# Mutating a nanobody against a Chryseobacterium cupin

The target, a cupin domain-containing protein from Chryseobacterium: MGKSYLAPLTSNKDVNVPLSNVTFEPGCRNNWHSHTGGQLLIVVGGEGLYQERGKPVRRLKPGDIVEIAPNVEHWHGATADNWFSHLATNGNPQTNQNIWLEAVSDEEFAEANKK

The starting nanobody: QVQLVESGGGLVQAGDSLRLSCAASGRTVNSLVVAWFRQAPGKEREFVAAIEPGGNQSYYADSVRGRFTISKDNAKNTVNLRMNSLKSEDTAIYYCAADPNADPAFGFRPEYFDYWGQGTQVTVSS

Modelled complex:
């Protein structure tokens, strides 16, 4: 839901560490999803929300690192009021697959924004 | 098993707008990550914009921020790229690509997309 901006940061295939910057506009969030290889998020700006299926929301700020285990269903995005920017890379980049699930509803997102 | 056909390219002046369309068959666009790439002469294909399956989250390269908008029409099974404020550096062959599992963490690299259209030329004269 919403607009985000993607800047690939690495291109050397012999290093084999794909790394990208993703910036979310306020209120922008991805669908629930999982990564078969897991994912590392490194927060570089703004204010974010991160949630695993069945767990409480975690607010994110610059300097935070999120290690997302393989096959864990989650979503992340900007708060309603602030931009959010993170670096991302996935484990096992040769075999990793994303499994995209349902959208995060406006009701879920409003609840996630509450302190 | 997925076929993609681009349309809407042409010759325009700097500052003009164009709308590209990518018609898919074989699968619904709502089950795919659908992306636009472009390739200028002598350069590698580069990511322009993408849209997630099932939702409306869109991704843009910084070079097109605020100028391009990707959208999908599920009834027509198409993905559109509206290009405003075109510049000479936007001159390229524009390709539609699709994959059910593409990952933004990998920068939407071309090698992670299984299905490709043949491309449509956009030329922006100054």
């Amino acid at each position: 839901m919403g607009k985000s901006y993607l800047a690939p940061l690495t291109s050397n295939k012999d290093v084999n560490v794909p790394l990208s910057n993703v910036t979310f506009e306020p209120g922008c969030r991805n669908n629930w999803h999982s990564h078969t290889g897991g994912q590392l998020l490194i927060v570089v700006g703004g204010e974010g929300l991160y949630q695993e299926r069945g767990k409480p929301v975690r607010r994110l700020k610059p300097g935070d690192i999120v290690e997302i285990a393989p096959n864990v269903e989650h979503w992340h995005g900007a708060t309603a009021d602030n931009w959010f920017s993170h670096l991302a890379t996935n484990g096992n980049p040769q075999t990793n697959q994303n499994i995209w699930l349902e959208a995060v509803s406006d009701e879920e997102f409003a609840e996630a924004n509450k302190k | 098993q997925v076929q993609l056909v681009e349309s809407g390219g042409g010759l325009v002046q700097a500052g003009d707008s164009l709308r590209l369309s990518c018609a898919a068959s074989g699968r619904t666009v709502n089950s795919l990550v659908v992306a636009w790439f472009r390739q200028a002469p002598g350069k590698e294909r580069e990511f322009v914009a993408a849209i997630e399956p099932g939702g409306n989250q869109s991704y843009y390269a910084d070079s097109v921020r605020g100028r391009f908008t990707i959208s999908k029409d599920n009834a027509k099974n198409t993905v559109n790229l509206r290009m405003n404020s075109l510049k000479s550096e936007d001159t390229a062959i524009y390709y539609c690509a699709a994959d059910p599992n593409a990952d933004p963490a990998f920068g939407f690299r071309p090698e992670y997309f299984d299905y490709w259209g043949q491309g449509t030329q956009v030329t922006v004269s100054s």

The site spans the target's N-terminal strand, a surface around Ser20 and Val22, the Cys28–Asn31 loop, and the stretch from Ala88 to Trp100. The binder meets it mainly with CDR2, CDR3 and nearby framework. Numbering is sequential along each chain, not an antibody scheme.

All structures and outcomes here are computed predictions, untested by experiment. Each round mutates the working design, the best so far, and is compared with it.

## Round 1: S58D and D103Q

Q: Are S58D and D103Q tolerated without loss of affinity?

A: No, predicted affinity drops. Position 58 in CDR2 keeps its backbone bonds. In CDR3, Asp103 hydrogen-bonds to target Asn90, Asn96 and Asn98, while the longer, neutral Gln bonds only to Asn96. That thinner network may contribute, though neither mutation is tested alone.

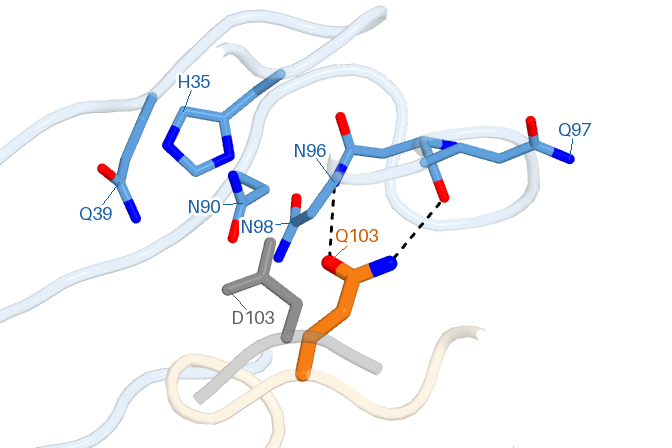
D103Q near target Asn90, Asn96 and Asn98, with the old side chain gray, the new one orange and target residues blue. Dashes in these pictures mark polar contacts in a single prediction; only those that persist from model to model count as bonds in the text.

## Round 2: S58I

Q: Does S58I retain, exceed or fall short of the working design's binding?

A: It falls far short in the prediction. Like Ser, Ile58 pairs its backbone with target Gly2 and Ser4, but binder Gln57 loses target Cys28 and binder Ala102 loses its bond to target Trp100. A bulkier, nonpolar side chain may subtly disturb the pose.

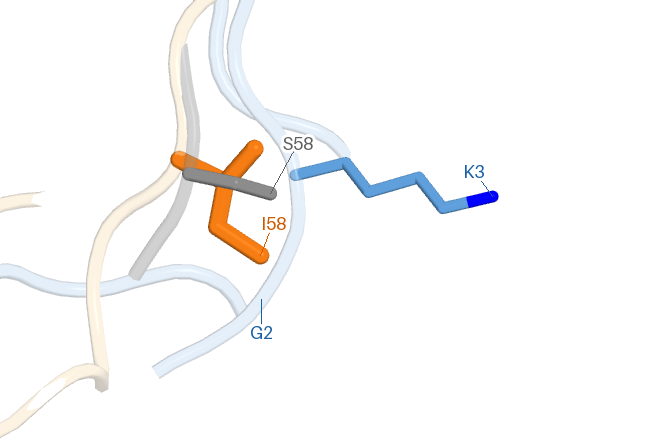
S58I beside target Gly2 and Lys3.

## Round 3: Q57Y

Q: Is binding preserved, improved or reduced following Q57Y?

A: Predicted binding is reduced. The ring at this CDR2 position adds contact with target Phe24 and Arg29 and still bonds to target Ser4. However, Gln's hydrogen bond to the backbone of target Asn30 disappears, and it may be worth more than the added surface.

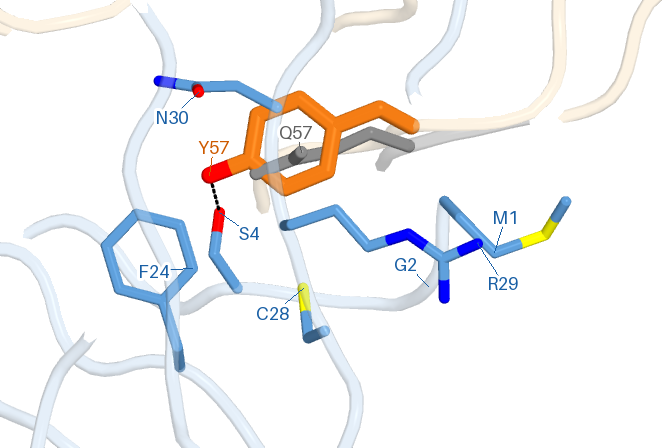
Q57Y among target Ser4, Phe24, Arg29 and Asn30.

## Round 4: E52H and E111W

Q: Can the binder take E52H and E111W without losing affinity?

A: No, modelled affinity falls. His52 in CDR2 rests against target Trp100, as Glu does. Trp111 in CDR3 gives up Glu's salt bridge to target Lys13 and finds no lasting partner. Several hydrogen bonds elsewhere also go, and either mutation could be responsible.

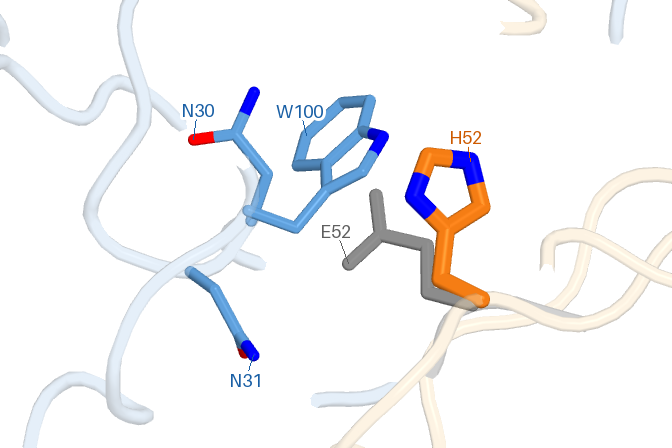
E52H near target Asn30, Asn31 and Trp100.

## Round 5: E52Y, Y59W and R109L

Q: How do E52Y, Y59W and R109L together compare with the working design?

A: Computed binding falls far short. In CDR2, Tyr52 stays against target Trp100 and Trp59 extends to target Phe24. In CDR3, Leu109 cannot replace Arg's bond to the backbone of target Thr10. Neighboring binder residues lose hydrogen bonds too, perhaps because the larger rings shift the fit.

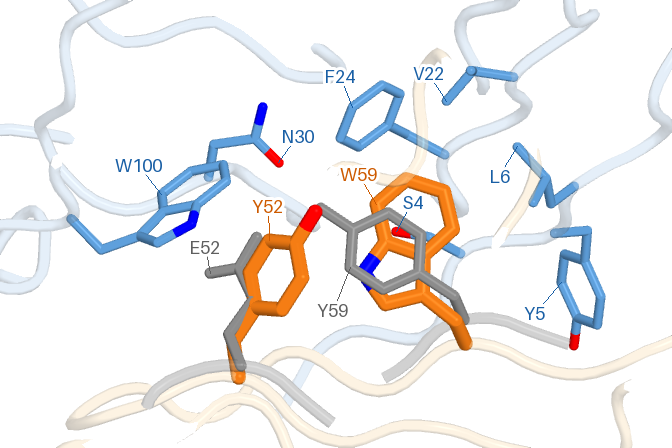
Y59W and E52Y with target Ser4, Val22, Phe24 and Trp100.

## Round 6: N56G, F108Y and R109T

Q: Do N56G, F108Y and R109T preserve, improve or reduce binding?

A: Predicted binding improves, and all three are carried forward. Asn56 in CDR2 only grazes the target's N-terminus, whereas Gly56 forms a backbone hydrogen bond with target Met1, possibly thanks to glycine's flexibility. In CDR3, Tyr108 keeps Phe's contact with target Leu6, and Thr109 lets go of target Thr10. The gain belongs to the set.

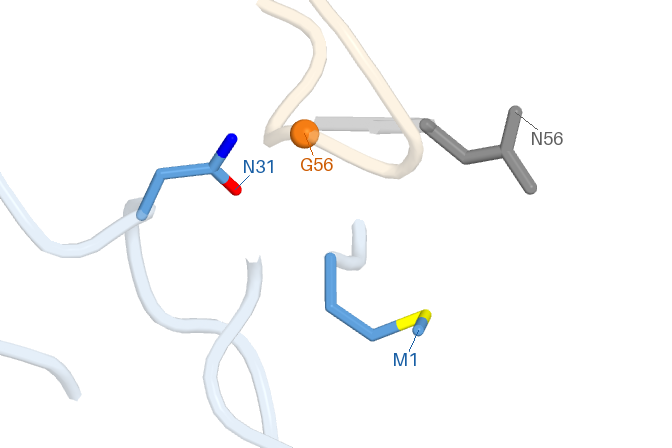
N56G near target Met1 and Asn31.

## Round 7: G54A and G56R

Q: Are G54A and G56R tolerated?

A: No, predicted affinity drops sharply. Ala54 loses glycine's backbone bond to target Asn31, and Arg56 leans on target Met1 instead of bonding to its backbone. This CDR2 turn may depend on shapes that glycine adopts most easily.

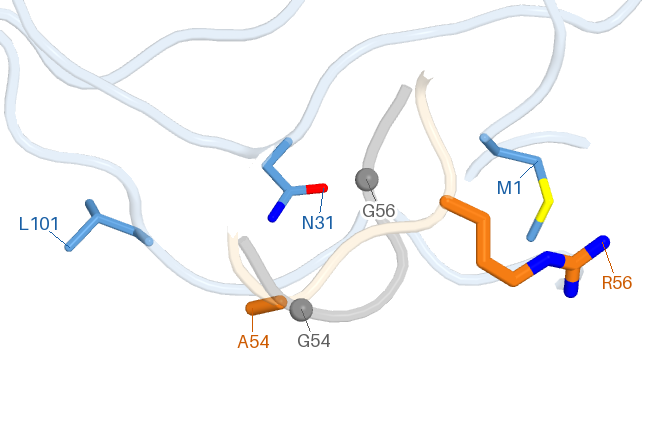
G56R and G54A with target Met1, Asn31 and Leu101.

## Round 8: N101I and A105L

Q: Does the variant with N101I and A105L match, beat or trail the working design?

A: It trails far behind in modelled binding. In CDR3, Ile101 keeps Asn's contacts with target Gln97 and Asn98. Leu105 trades Ala's backbone bond to target Ser20, and its fit against target Ala88 and Thr89, for contact with target Val22. Binder Tyr59 loses that same valine, suggesting crowding.

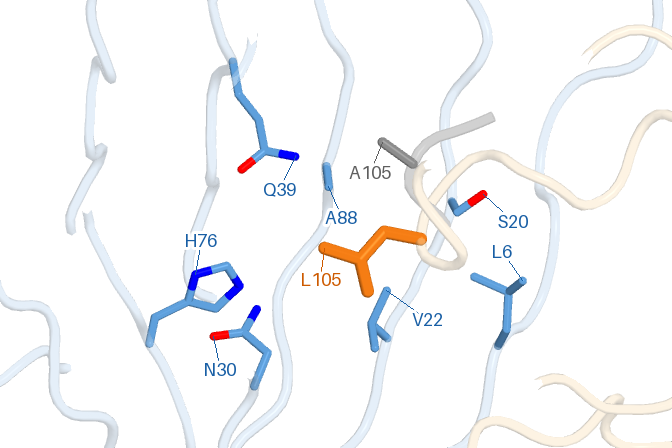
A105L near target Ser20, Val22 and Ala88.

## Round 9: N101I, A102L and D103N

Q: What happens to binding with N101I, A102L and D103N?

A: Predicted binding is greatly reduced, and the variant cannot be placed reliably on the target. The original CDR3 residues bond to target His35, Asn90, Asn96, Asn98 and Trp100. Added bulk and lost charge might upset this polar patch, but no dependable new contacts are available to tell.

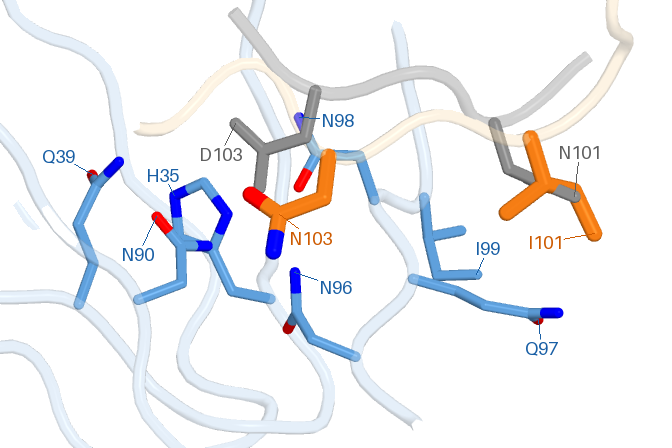
D103N and N101I, overlaid on the working design's pose, near target His35, Asn90, Asn96 and Asn98.

## Round 10: S58Y

Q: Is S58Y tolerated without loss of affinity?

A: No, computed affinity falls steeply. Tyr58 keeps the backbone pairing but loses Ser's side-chain bond to the backbone of target Gly2. Together with the Asp and Ile variants, this suggests that a small hydroxyl suits the position.

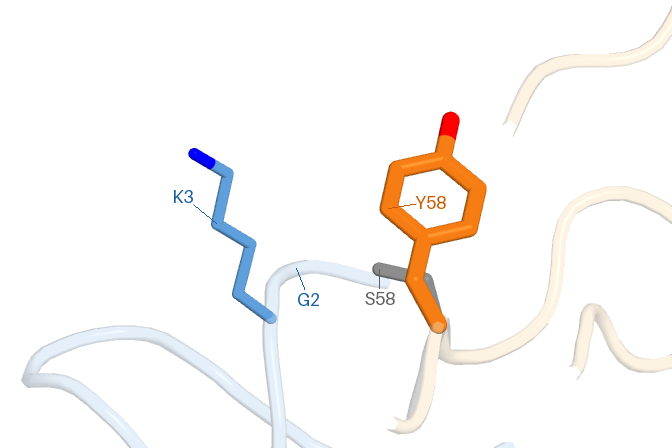
S58Y beside target Gly2 and Lys3.

## Round 11: G54L, D103Y and A105W

Q: With G54L, D103Y and A105W, does the design retain, exceed or fall short of its current binding?

A: It is predicted to fall short. Leu54 keeps the bond to target Asn31 and touches target Leu101. Tyr103 swaps Asp's hydrogen-bond network for a bond to target Gln39 and broad ring contact. Trp105 still bonds to target Ser20 but moves from target Ala88 and Thr89 to His35, Asn90 and Asn96. The extra bulk apparently cannot make up for the lost polar bonds.

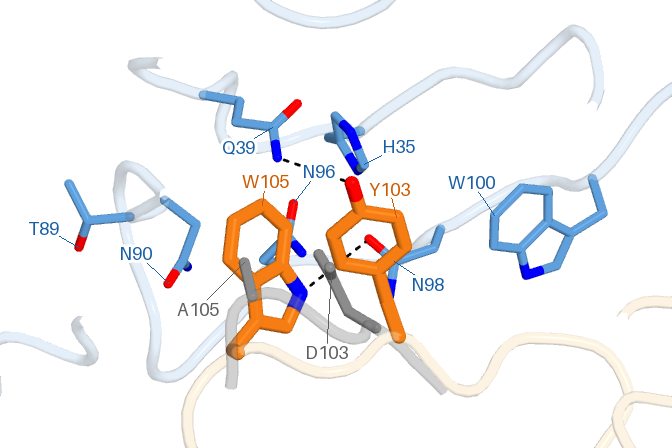
A105W and D103Y among target His35, Gln39, Asn90, Asn96 and Asn98.

## Round 12: E111D

Q: Is binding preserved, improved or reduced by E111D?

A: Modelled binding improves, and Asp111 joins the working design. The shorter acid loses the salt bridge to target Lys13, so its own contacts do not explain the gain. CDR3 may settle differently: binder Phe106 gains target Ala88 and Thr89, although a few other contacts go.

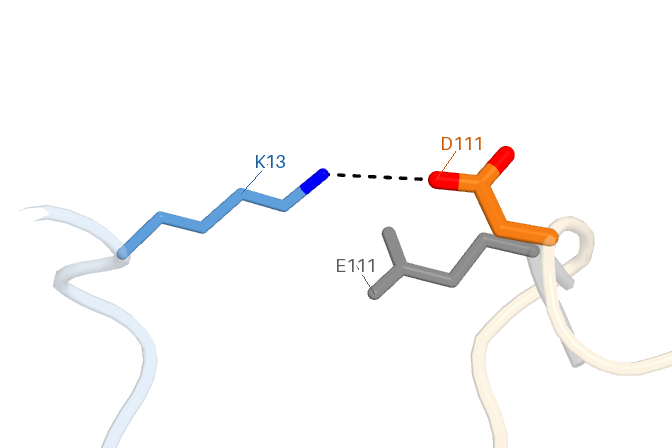
E111D beside target Lys13.

## Round 13: A105S and T109R

Q: Are A105S and T109R tolerated?

A: Yes, predicted affinity even improves, and both are kept. Ser105 stays small and holds Ala's backbone bond to target Ser20. Thr109 has no lasting contact, and the restored Arg only brushes target Asn16 and Pro18. These contacts leave the gain unexplained.

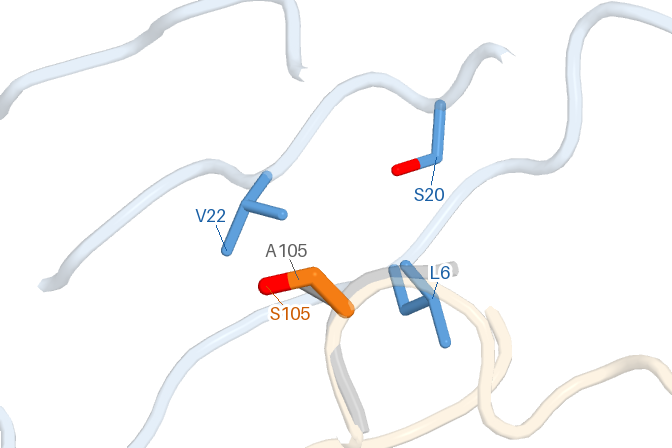
A105S near target Leu6, Ser20 and Val22.

## Round 14: Y59F

Q: Does Y59F match, beat or trail the working design?

A: It trails badly in predicted binding. Phe59 keeps Tyr's contact with target Val22 and adds target Ser4, while binder Phe106 loses target Leu19. The missing hydroxyl seems important, although the contacts do not show why.

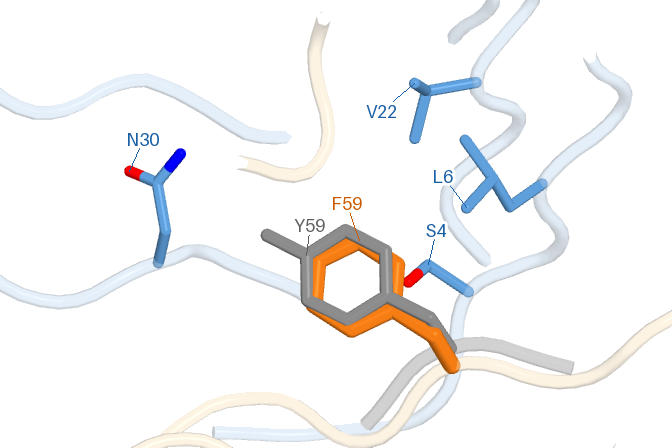
Y59F with target Ser4, Leu6, Val22 and Asn30.

## Round 15: Q57Y and F106T

Q: Do Q57Y and F106T preserve, improve or reduce binding?

A: Computed binding is greatly reduced. Tyr57 again lacks Gln's bond to the backbone of target Asn30. Phe106 covers target Pro18–Ser20 and Ala88–Asn90, a patch the small Thr hardly reaches. Losing that cover probably adds to the penalty that Q57Y shows alone in an earlier design.

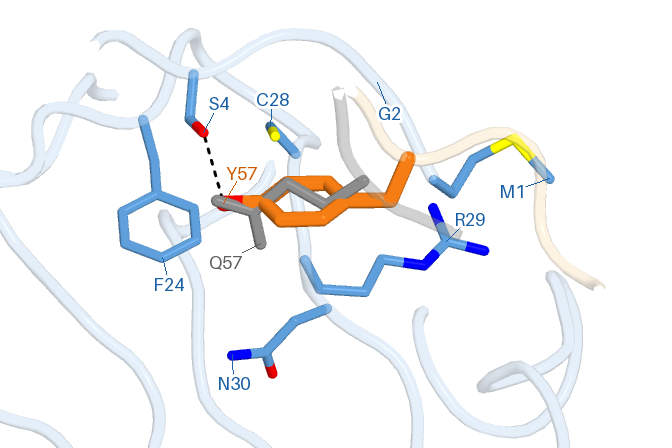
Q57Y among target Met1, Ser4, Phe24 and Asn30.

## The final design

The best design comes from round 13: QVQLVESGGGLVQAGDSLRLSCAASGRTVNSLVVAWFRQAPGKEREFVAAIEPGGGQSYYADSVRGRFTISKDNAKNTVNLRMNSLKSEDTAIYYCAADPNADPSFGYRPDYFDYWGQGTQVTVSS

It differs from the start by N56G, A105S, F108Y and E111D. Its predicted binding is far better, and its interface is modelled with confidence.

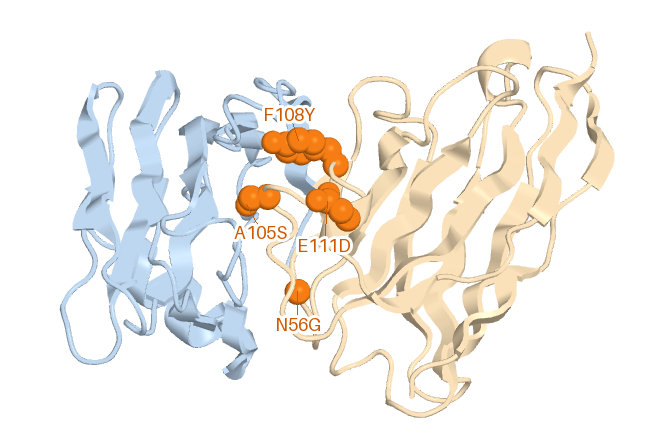
The final complex, with the target pale blue, the binder pale orange and side chains that differ from the start as orange spheres.

## What this target wants

The predictions favor a binder whose residues 55–60 pair through their backbone with the target's N-terminal strand. They favor glycine at binder positions 54 and 56, Gln57 for its bond to target Asn30, a small hydroxyl at 58, and Tyr59 against target Val22. Binder Val33, Glu52, Pro53 and Pro104 surround target Trp100.

In CDR3, they favor Asp103 among the target's polar side chains, a small residue at 105 beside target Ser20, and aromatic rings at 106 and 108, the latter against target Leu6 and Pro8. Much of this evidence comes from combined mutations. Asp at 111 is preferred to Glu in isolation, even without the salt bridge.

The changes to avoid, on these predictions, are added bulk in the CDR2 turn or at 58 and 105, removal of Tyr59's hydroxyl, and trading well-placed hydrogen bonds for more contact surface.